A helical minibinder against an Actinomadura pelletieri nucleotidyl transferase domain protein

The starting design is a helical minibinder of 70 residues that lies across a largely helical face of its target, the polymerase nucleotidyl transferase domain-containing protein of Actinomadura pelletieri. All structures and binding effects described here are computed, and none has been measured.

Target sequence, possibly a single domain: MRCPKVTGPIKRSVTVLPQGVSKAQFAEARGILRAEAGHYGGDIAVQGSRAKYTGPNSDIEIAIRVSAARFNQAIRERFGTPNPRSAKEDTMLHAMRVGRIQAGEAGLRRVRKQLERVFGLEADLSVVRIGGQFDQRP

Starting binder: QDEDEEFIEEALTELYSESKLEYMEEFFEEDSEDGDVSMEEFLERLLRRVTSPRRRRLIRRLLRLYRRRQ

The predicted pose of the binder on its target:
């Protein structure tokens, strides 16, 4: 049996399931994401919640990780050419700077709500640029 | 470069960082034209929806900065 041994600080390469989420719920959520958000990509990260508290209303954070090229394409698809100095333009520019498109901006509002029903928890869903500010590994 | 720009960036990141995605989702819903307003008008509308005193202070400070830049 080959098992890599780490004698130094332990690296976590797999996100721990959020509190209150079963393997079955997570599998269902991944199925929904593949079916309804797979056009962005299949690289799904569940970020260990720094959620400020535990309880029936604890948030779960889910990110669809995409390349810079795919991210830029998503920006063009969702924002188009916003009116100068509009809130939409400001939001687009912010998303480009930080590397995160939130569910509503990405057209995933319905998907995010489906995830909430599956988990019984509030959920955040976003598209993040690999290497960006919000591509944080647990 | 500009200290005001750094504050705006940090403030927007903080404003959008929690489970307040609902406001953004409503704002950019497929049939919505809410995104066509200025940031000033958007922040004014957000003030009418947000109840957290901390977030209200943040929005008001943002609003002052955007008004000065207009």
């Amino acid at each position: 049996m080959r098992c890599p041994k780490v004698t130094g600080p332990i690296k976590r390469s797999v996100t721990v399931l959020p509190q209150g989420v079963s393997k079955a719920q997570f599998a269902e959520a991944r199925g929904i994401l593949r079916a309804e958000a797979g056009h962005y990509g299949g690289d799904i990260a569940v970020q260990g919640s720094r959620a400020k508290y535990t309880g029936p209303n604890s948030d779960i954070e889910i990110a669809i990780r995409v390349s810079a090229a795919r991210f830029n394409q998503a920006i063009r698809e969702r924002f188009g050419t916003p009116n100068p100095r509009s809130a939409k333009e400001d939001t687009m520019l912010h998303a480009m700077r930080v590397g995160r498109i939130q569910a509503g901006e990405a057209g995933l509002r319905r998907v995010r709500k489906q995830l909430e029903r599956v988990f019984g928890l509030e959920a955040d869903l976003s598209v993040v640029r690999i290497g960006g500010q919000f591509d944080q590994r647990p | 470069q500009d200290e005001d720009e750094e504050f705006i960036e940090e403030a927007l990141t903080e404003l959008y960082s929690e489970s307040k995605l609902e406001y953004m989702e409503e704002f950019f819903e497929e049939d919505s034209e809410d995104g066509d307003v200025s940031m000033e008008e958007f922040l004014e509308r957000l003030l009418r929806r947000v109840t957290s005193p901390r977030r209200r202070r943040l929005i008001r400070r943002l609003l002052r900065l955007y008004r000065r830049r207009q």

The binder's first helix meets target residues H94, R97 and F134. On its second helix, F28 rests among the target's F79, K88, T91 and E105, while binder E29 pairs with target R109. The remaining helices cover target A87 and D90. Below, numbered positions always belong to the binder, and residues written like H94 belong to the target unless marked otherwise.

The first trial changes E to Q at position 5, a first-helix site with no lasting target contact. The score is essentially unmoved, and the starting design remains the incumbent, the best so far. The glutamine only grazes R97.

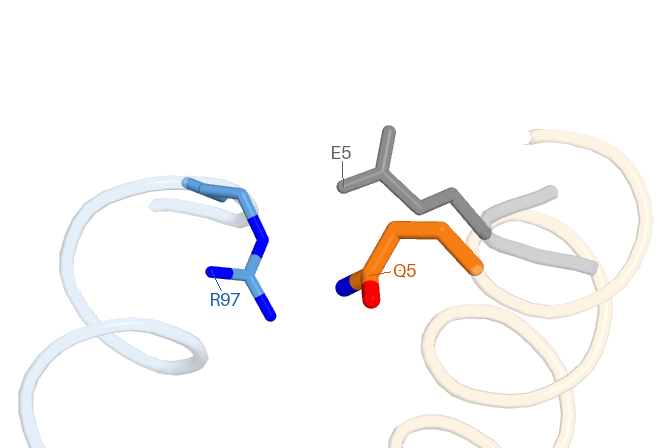
E to Q at position 5 near target R97, with the old side chain gray, the new one orange and target residues blue. Here and below, any dashes link polar atoms that lie close in one sampled model; some don't hold up in repeat predictions, and the text doesn't count them.

Trial 2 changes M to F at position 24, where the second helix brushes Q102. The model sees no real difference, and the incumbent stays. The ring finds no stable partner.

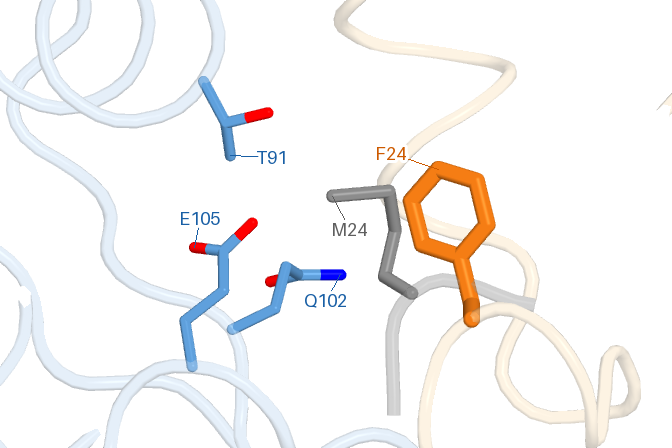
M to F at position 24, with target T91, Q102 and E105.

Trial 3 changes D to N at position 34, which ends the second helix without engaging the target. The variant ties in silico and is set aside. Asparagine merely skims A87, so this charge seems to matter little.

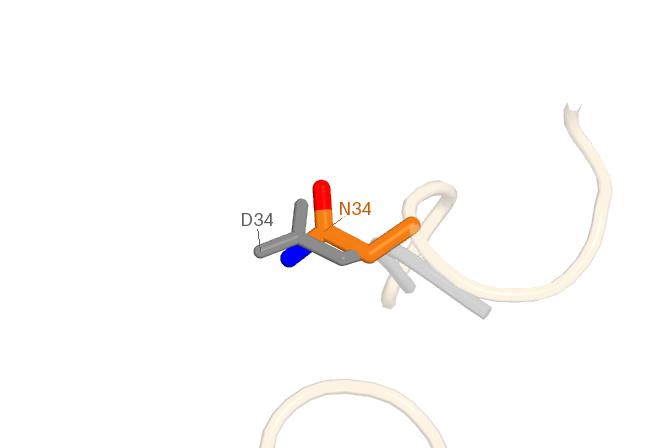
D to N at position 34, with no target residue close enough to draw.

Trial 4 changes Y to K at position 16, where the first-helix tyrosine lightly touches T91, H94 and Q102. This is predicted to stabilize the complex and becomes the incumbent. Lysine forms a salt bridge with E105 and hydrogen bonds to H94 and the T91 backbone, while its own backbone bonds to Q102. A flexible chain with a positive tip probably suits these acceptors better than a rigid ring does.

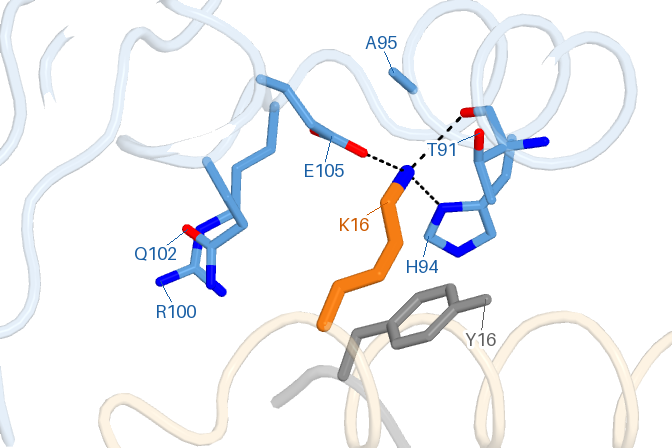
Y to K at position 16, with target T91, H94, A95, R100, Q102 and E105.

Trial 5 changes E to D at position 9 in the first helix. In the incumbent, this glutamate lies against V98 and bonds to H94 through its backbone. The variant is superior by the score and is adopted. Aspartate keeps that bond, settles against H94 and forms a salt bridge with R97, suggesting that the shorter chain places the charge better.

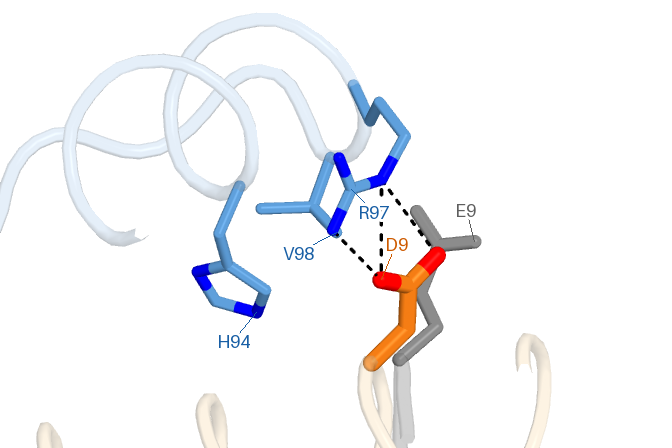
E to D at position 9, with target H94, R97 and V98.

Trial 6 makes two loop changes, L to N at position 21 and E to D at position 22. The leucine has no regular partner, while the glutamate pairs with K113. The result is a predicted gain, and both carry forward. Neither new residue holds onto the target, although binder E18 now leans on R112. The contacts do not clearly explain the gain.

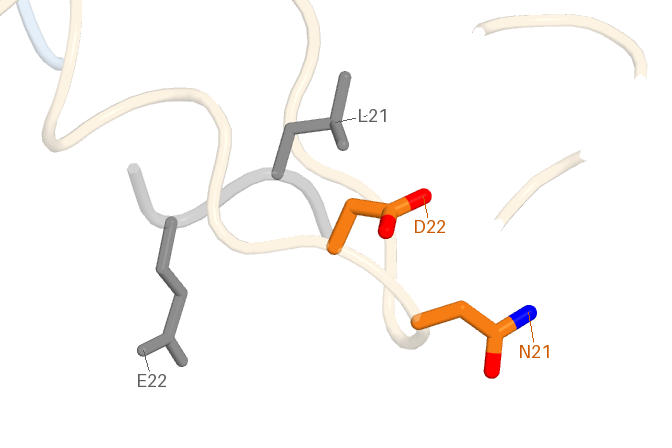
L to N at position 21 and E to D at position 22, with the old binder overlaid on the new pose and no target residue close enough to draw.

Trial 7 changes M to Y at position 24, now without a consistent contact. It scores level with the incumbent, which stays. Tyrosine hydrogen bonds to E105, and binder D22 pairs with R109, R112 and K113, but packing lost at R78, G104 and R112 may offset these additions.

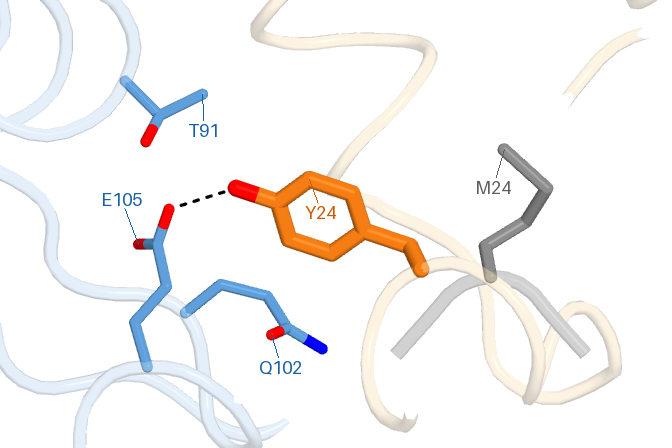
M to Y at position 24, with target T91, Q102 and E105.

Trial 8 changes E to Y at position 25 and E to D at position 26. Both second-helix glutamates pair with R109, and the former also with R112. No clear gain or loss is predicted, so neither is kept. Tyrosine lies against Q102, G104 and E105 while aspartate retains R109, perhaps an even trade of charge pairing for packing.

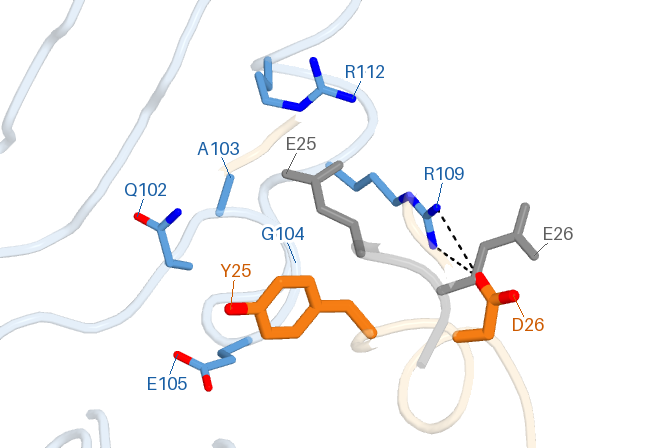
E to Y at position 25 and E to D at position 26, with target Q102, A103, G104, E105, R109 and R112.

Trial 9 changes L to P at position 12 and E to P at position 25. The leucine rests on H94, and the glutamate meets G104, R109 and R112. The variant underperforms severely in silico and is dropped. The binder sits differently, with position 12 disengaged and position 25 only skimming Q102 and E105. Proline lacks the backbone hydrogen a helix needs, so either change could distort a binding helix.

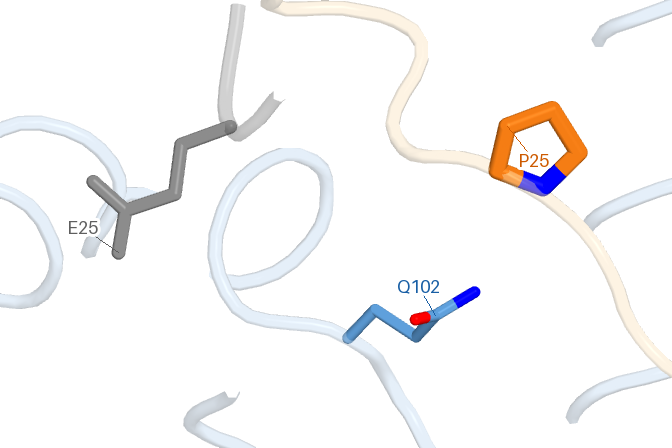
E to P at position 25 near target Q102, with the old binder overlaid on the new pose.

Trial 10 changes S to V at position 32, an unengaged second-helix site, and S to T at position 38, a loop site grazing R85 and A87. This design outperforms the incumbent in silico and replaces it. Valine nestles against R78, F79 and E105, and its backbone bonds to K88, while threonine stays peripheral. The new nonpolar packing is a plausible cause, but neither change is tested alone.

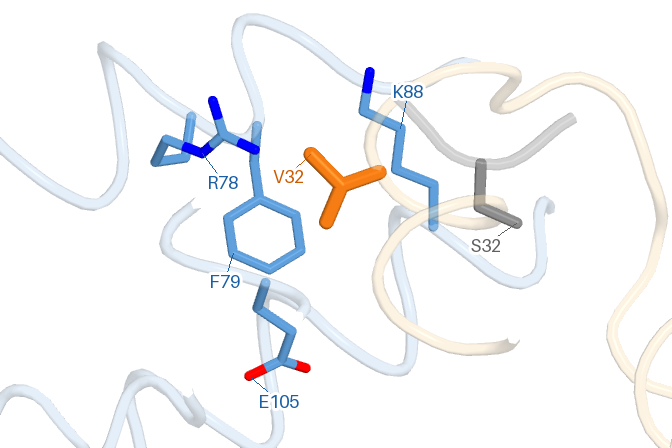
S to V at position 32 with target R78, F79, K88 and E105, the old binder overlaid on the new pose.

Trial 11 changes F to E at position 28, which now rests on T91 and Q102, and Y to W at position 66, where the fourth helix meets D90. A large predicted loss follows, and the incumbent stands. Tryptophan still covers D90, but the glutamate lies near E105, and binder K16 loses its bonds to T91 and H94. Repulsion between the acids is a likely cause, though the tryptophan may contribute.

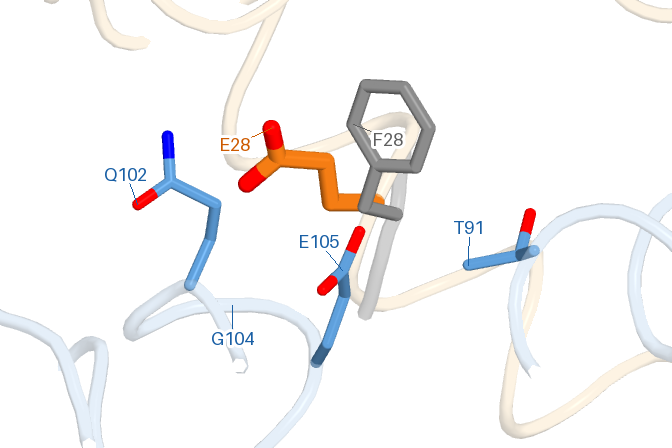
F to E at position 28, with target T91, Q102, G104 and E105.

Trial 12 combines E to Q at position 5, still unengaged, with L to F at position 12, against H94. The pair is neutral by the score and is not retained. Glutamine brushes R97, and the ring apparently does the leucine's job on H94.

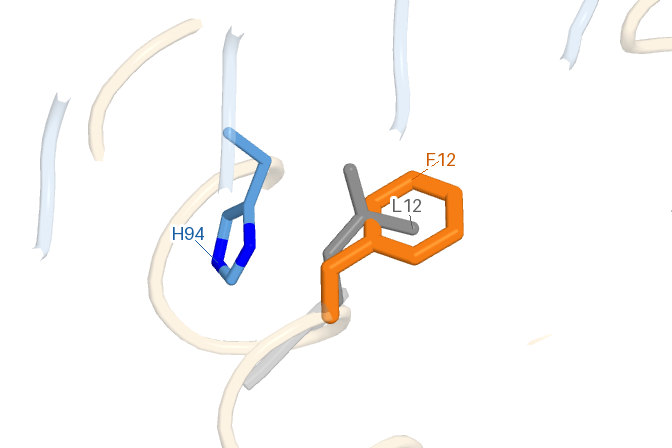
L to F at position 12, with target H94.

Trial 13 makes the change of E to Q at position 5 alone, replacing a glutamate with no firm partner. The prediction hardly moves, and the incumbent remains. Again the contact with R97 is marginal.

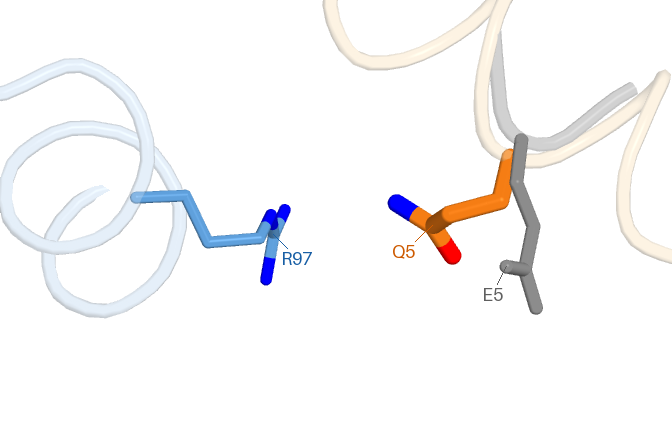
E to Q at position 5, with target R97.

Trial 14 changes K to Q at position 16, where lysine links T91, H94, Q102 and E105. By the model, the variant is far less likely to bind, and it is discarded. Glutamine keeps the backbone bond to Q102 and hydrogen bonds to E105, but the salt bridge and the bonds to T91 and H94 disappear. As the comparison with tyrosine also suggests, this site seems to need lysine's charge and reach.

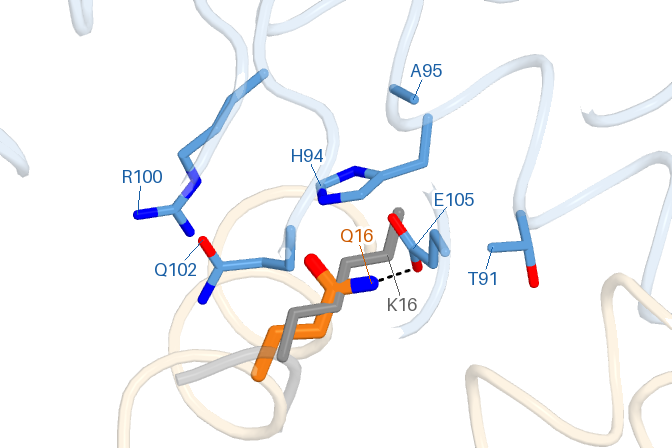
K to Q at position 16, with target T91, H94, A95, R100, Q102 and E105.

Trial 15 joins E to Q at position 5, free of the target, with F to Y at position 28, against T91 and Q102. The variant is inferior by the score and is not kept. Glutamine grazes R97, while tyrosine lies against T91 and E105, and neighboring binder residues lose packing at A103, G104 and R112. Since the glutamine alone is neutral, the added hydroxyl probably unsettles the second helix's fit.

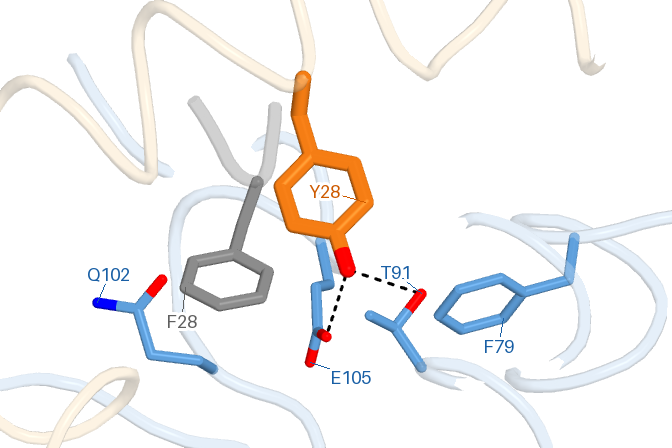
F to Y at position 28, with target F79, T91, Q102 and E105.

Trial 16 changes L to Y at position 12, beside H94. The change is predicted to destabilize the complex, so leucine stays. Tyrosine spreads over D90, T91 and H94 and hydrogen bonds to T91, yet binder T13 loses its backbone bond to H94 and binder M39 leaves D90. The longer, polar side chain may gain its contacts at its neighbors' expense.

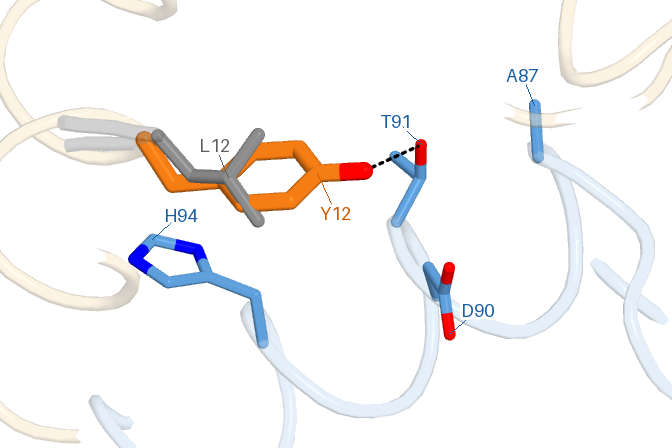
L to Y at position 12, with target A87, D90, T91 and H94.

Trial 17 pairs L to F at position 12, on H94, with M to Y at position 24, which lacks a lasting contact. Together they underperform in silico and are dropped. Phenylalanine keeps H94, and tyrosine meets Q102 and bonds to E105, but binder K16 loses its backbone bond to Q102 and binder F28 leaves T91. Each change appeared earlier in a neutral variant, so the loss may reflect crowding in this particular combination and background.

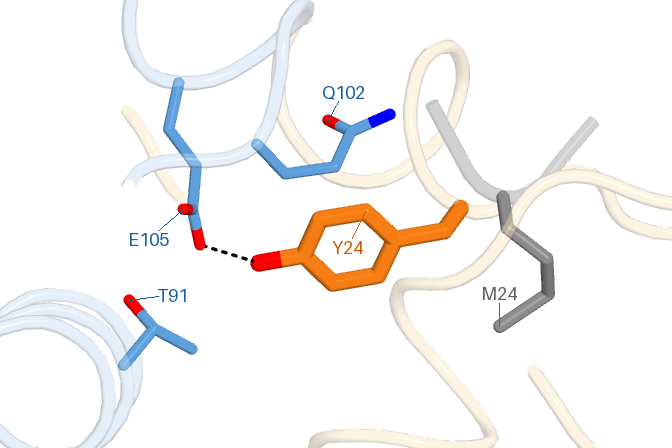
M to Y at position 24, with target T91, Q102 and E105.

The best design is the incumbent from trial 10, far superior to the start by the score and with a confidently predicted interface. Its new binder residues are D9, K16, N21, D22, V32 and T38.

Final binder: QDEDEEFIDEALTELKSESKNDYMEEFFEEDVEDGDVTMEEFLERLLRRVTSPRRRRLIRRLLRLYRRRQ

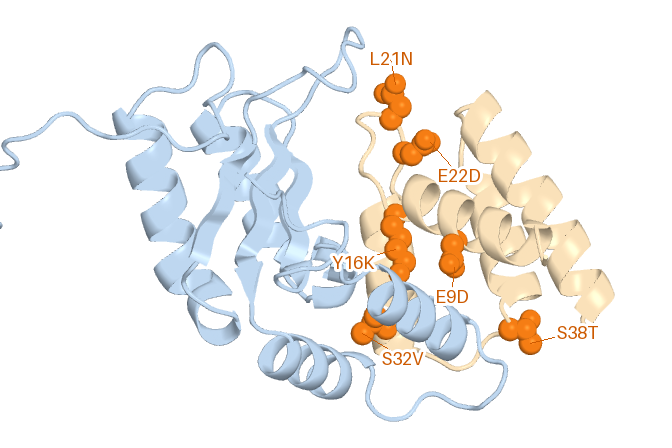
The final complex, with the target pale blue, the binder pale orange and side chains that differ from the start as orange spheres.

Against this target, the predictions most clearly favor lysine at position 16, reaching E105 among the hydrogen-bonding groups of T91, H94 and Q102. They also favor a short acid at position 9 for R97, a nonpolar side chain such as leucine at position 12 for H94, and phenylalanine at position 28 over T91 and Q102. Valine at position 32, against R78 and F79, is supported in company with threonine at position 38. Acids at positions 25 and 29 complement R112 and R109, although the former appears replaceable.

The predictions argue against proline in the binding helices, an acid or added hydroxyl at position 28, tyrosine at position 12, and loss of the charge at position 16. The changes tried at positions 5, 24 and 34 bring no predicted benefit, and added contacts seem to help little when they disturb those that already carry the interface.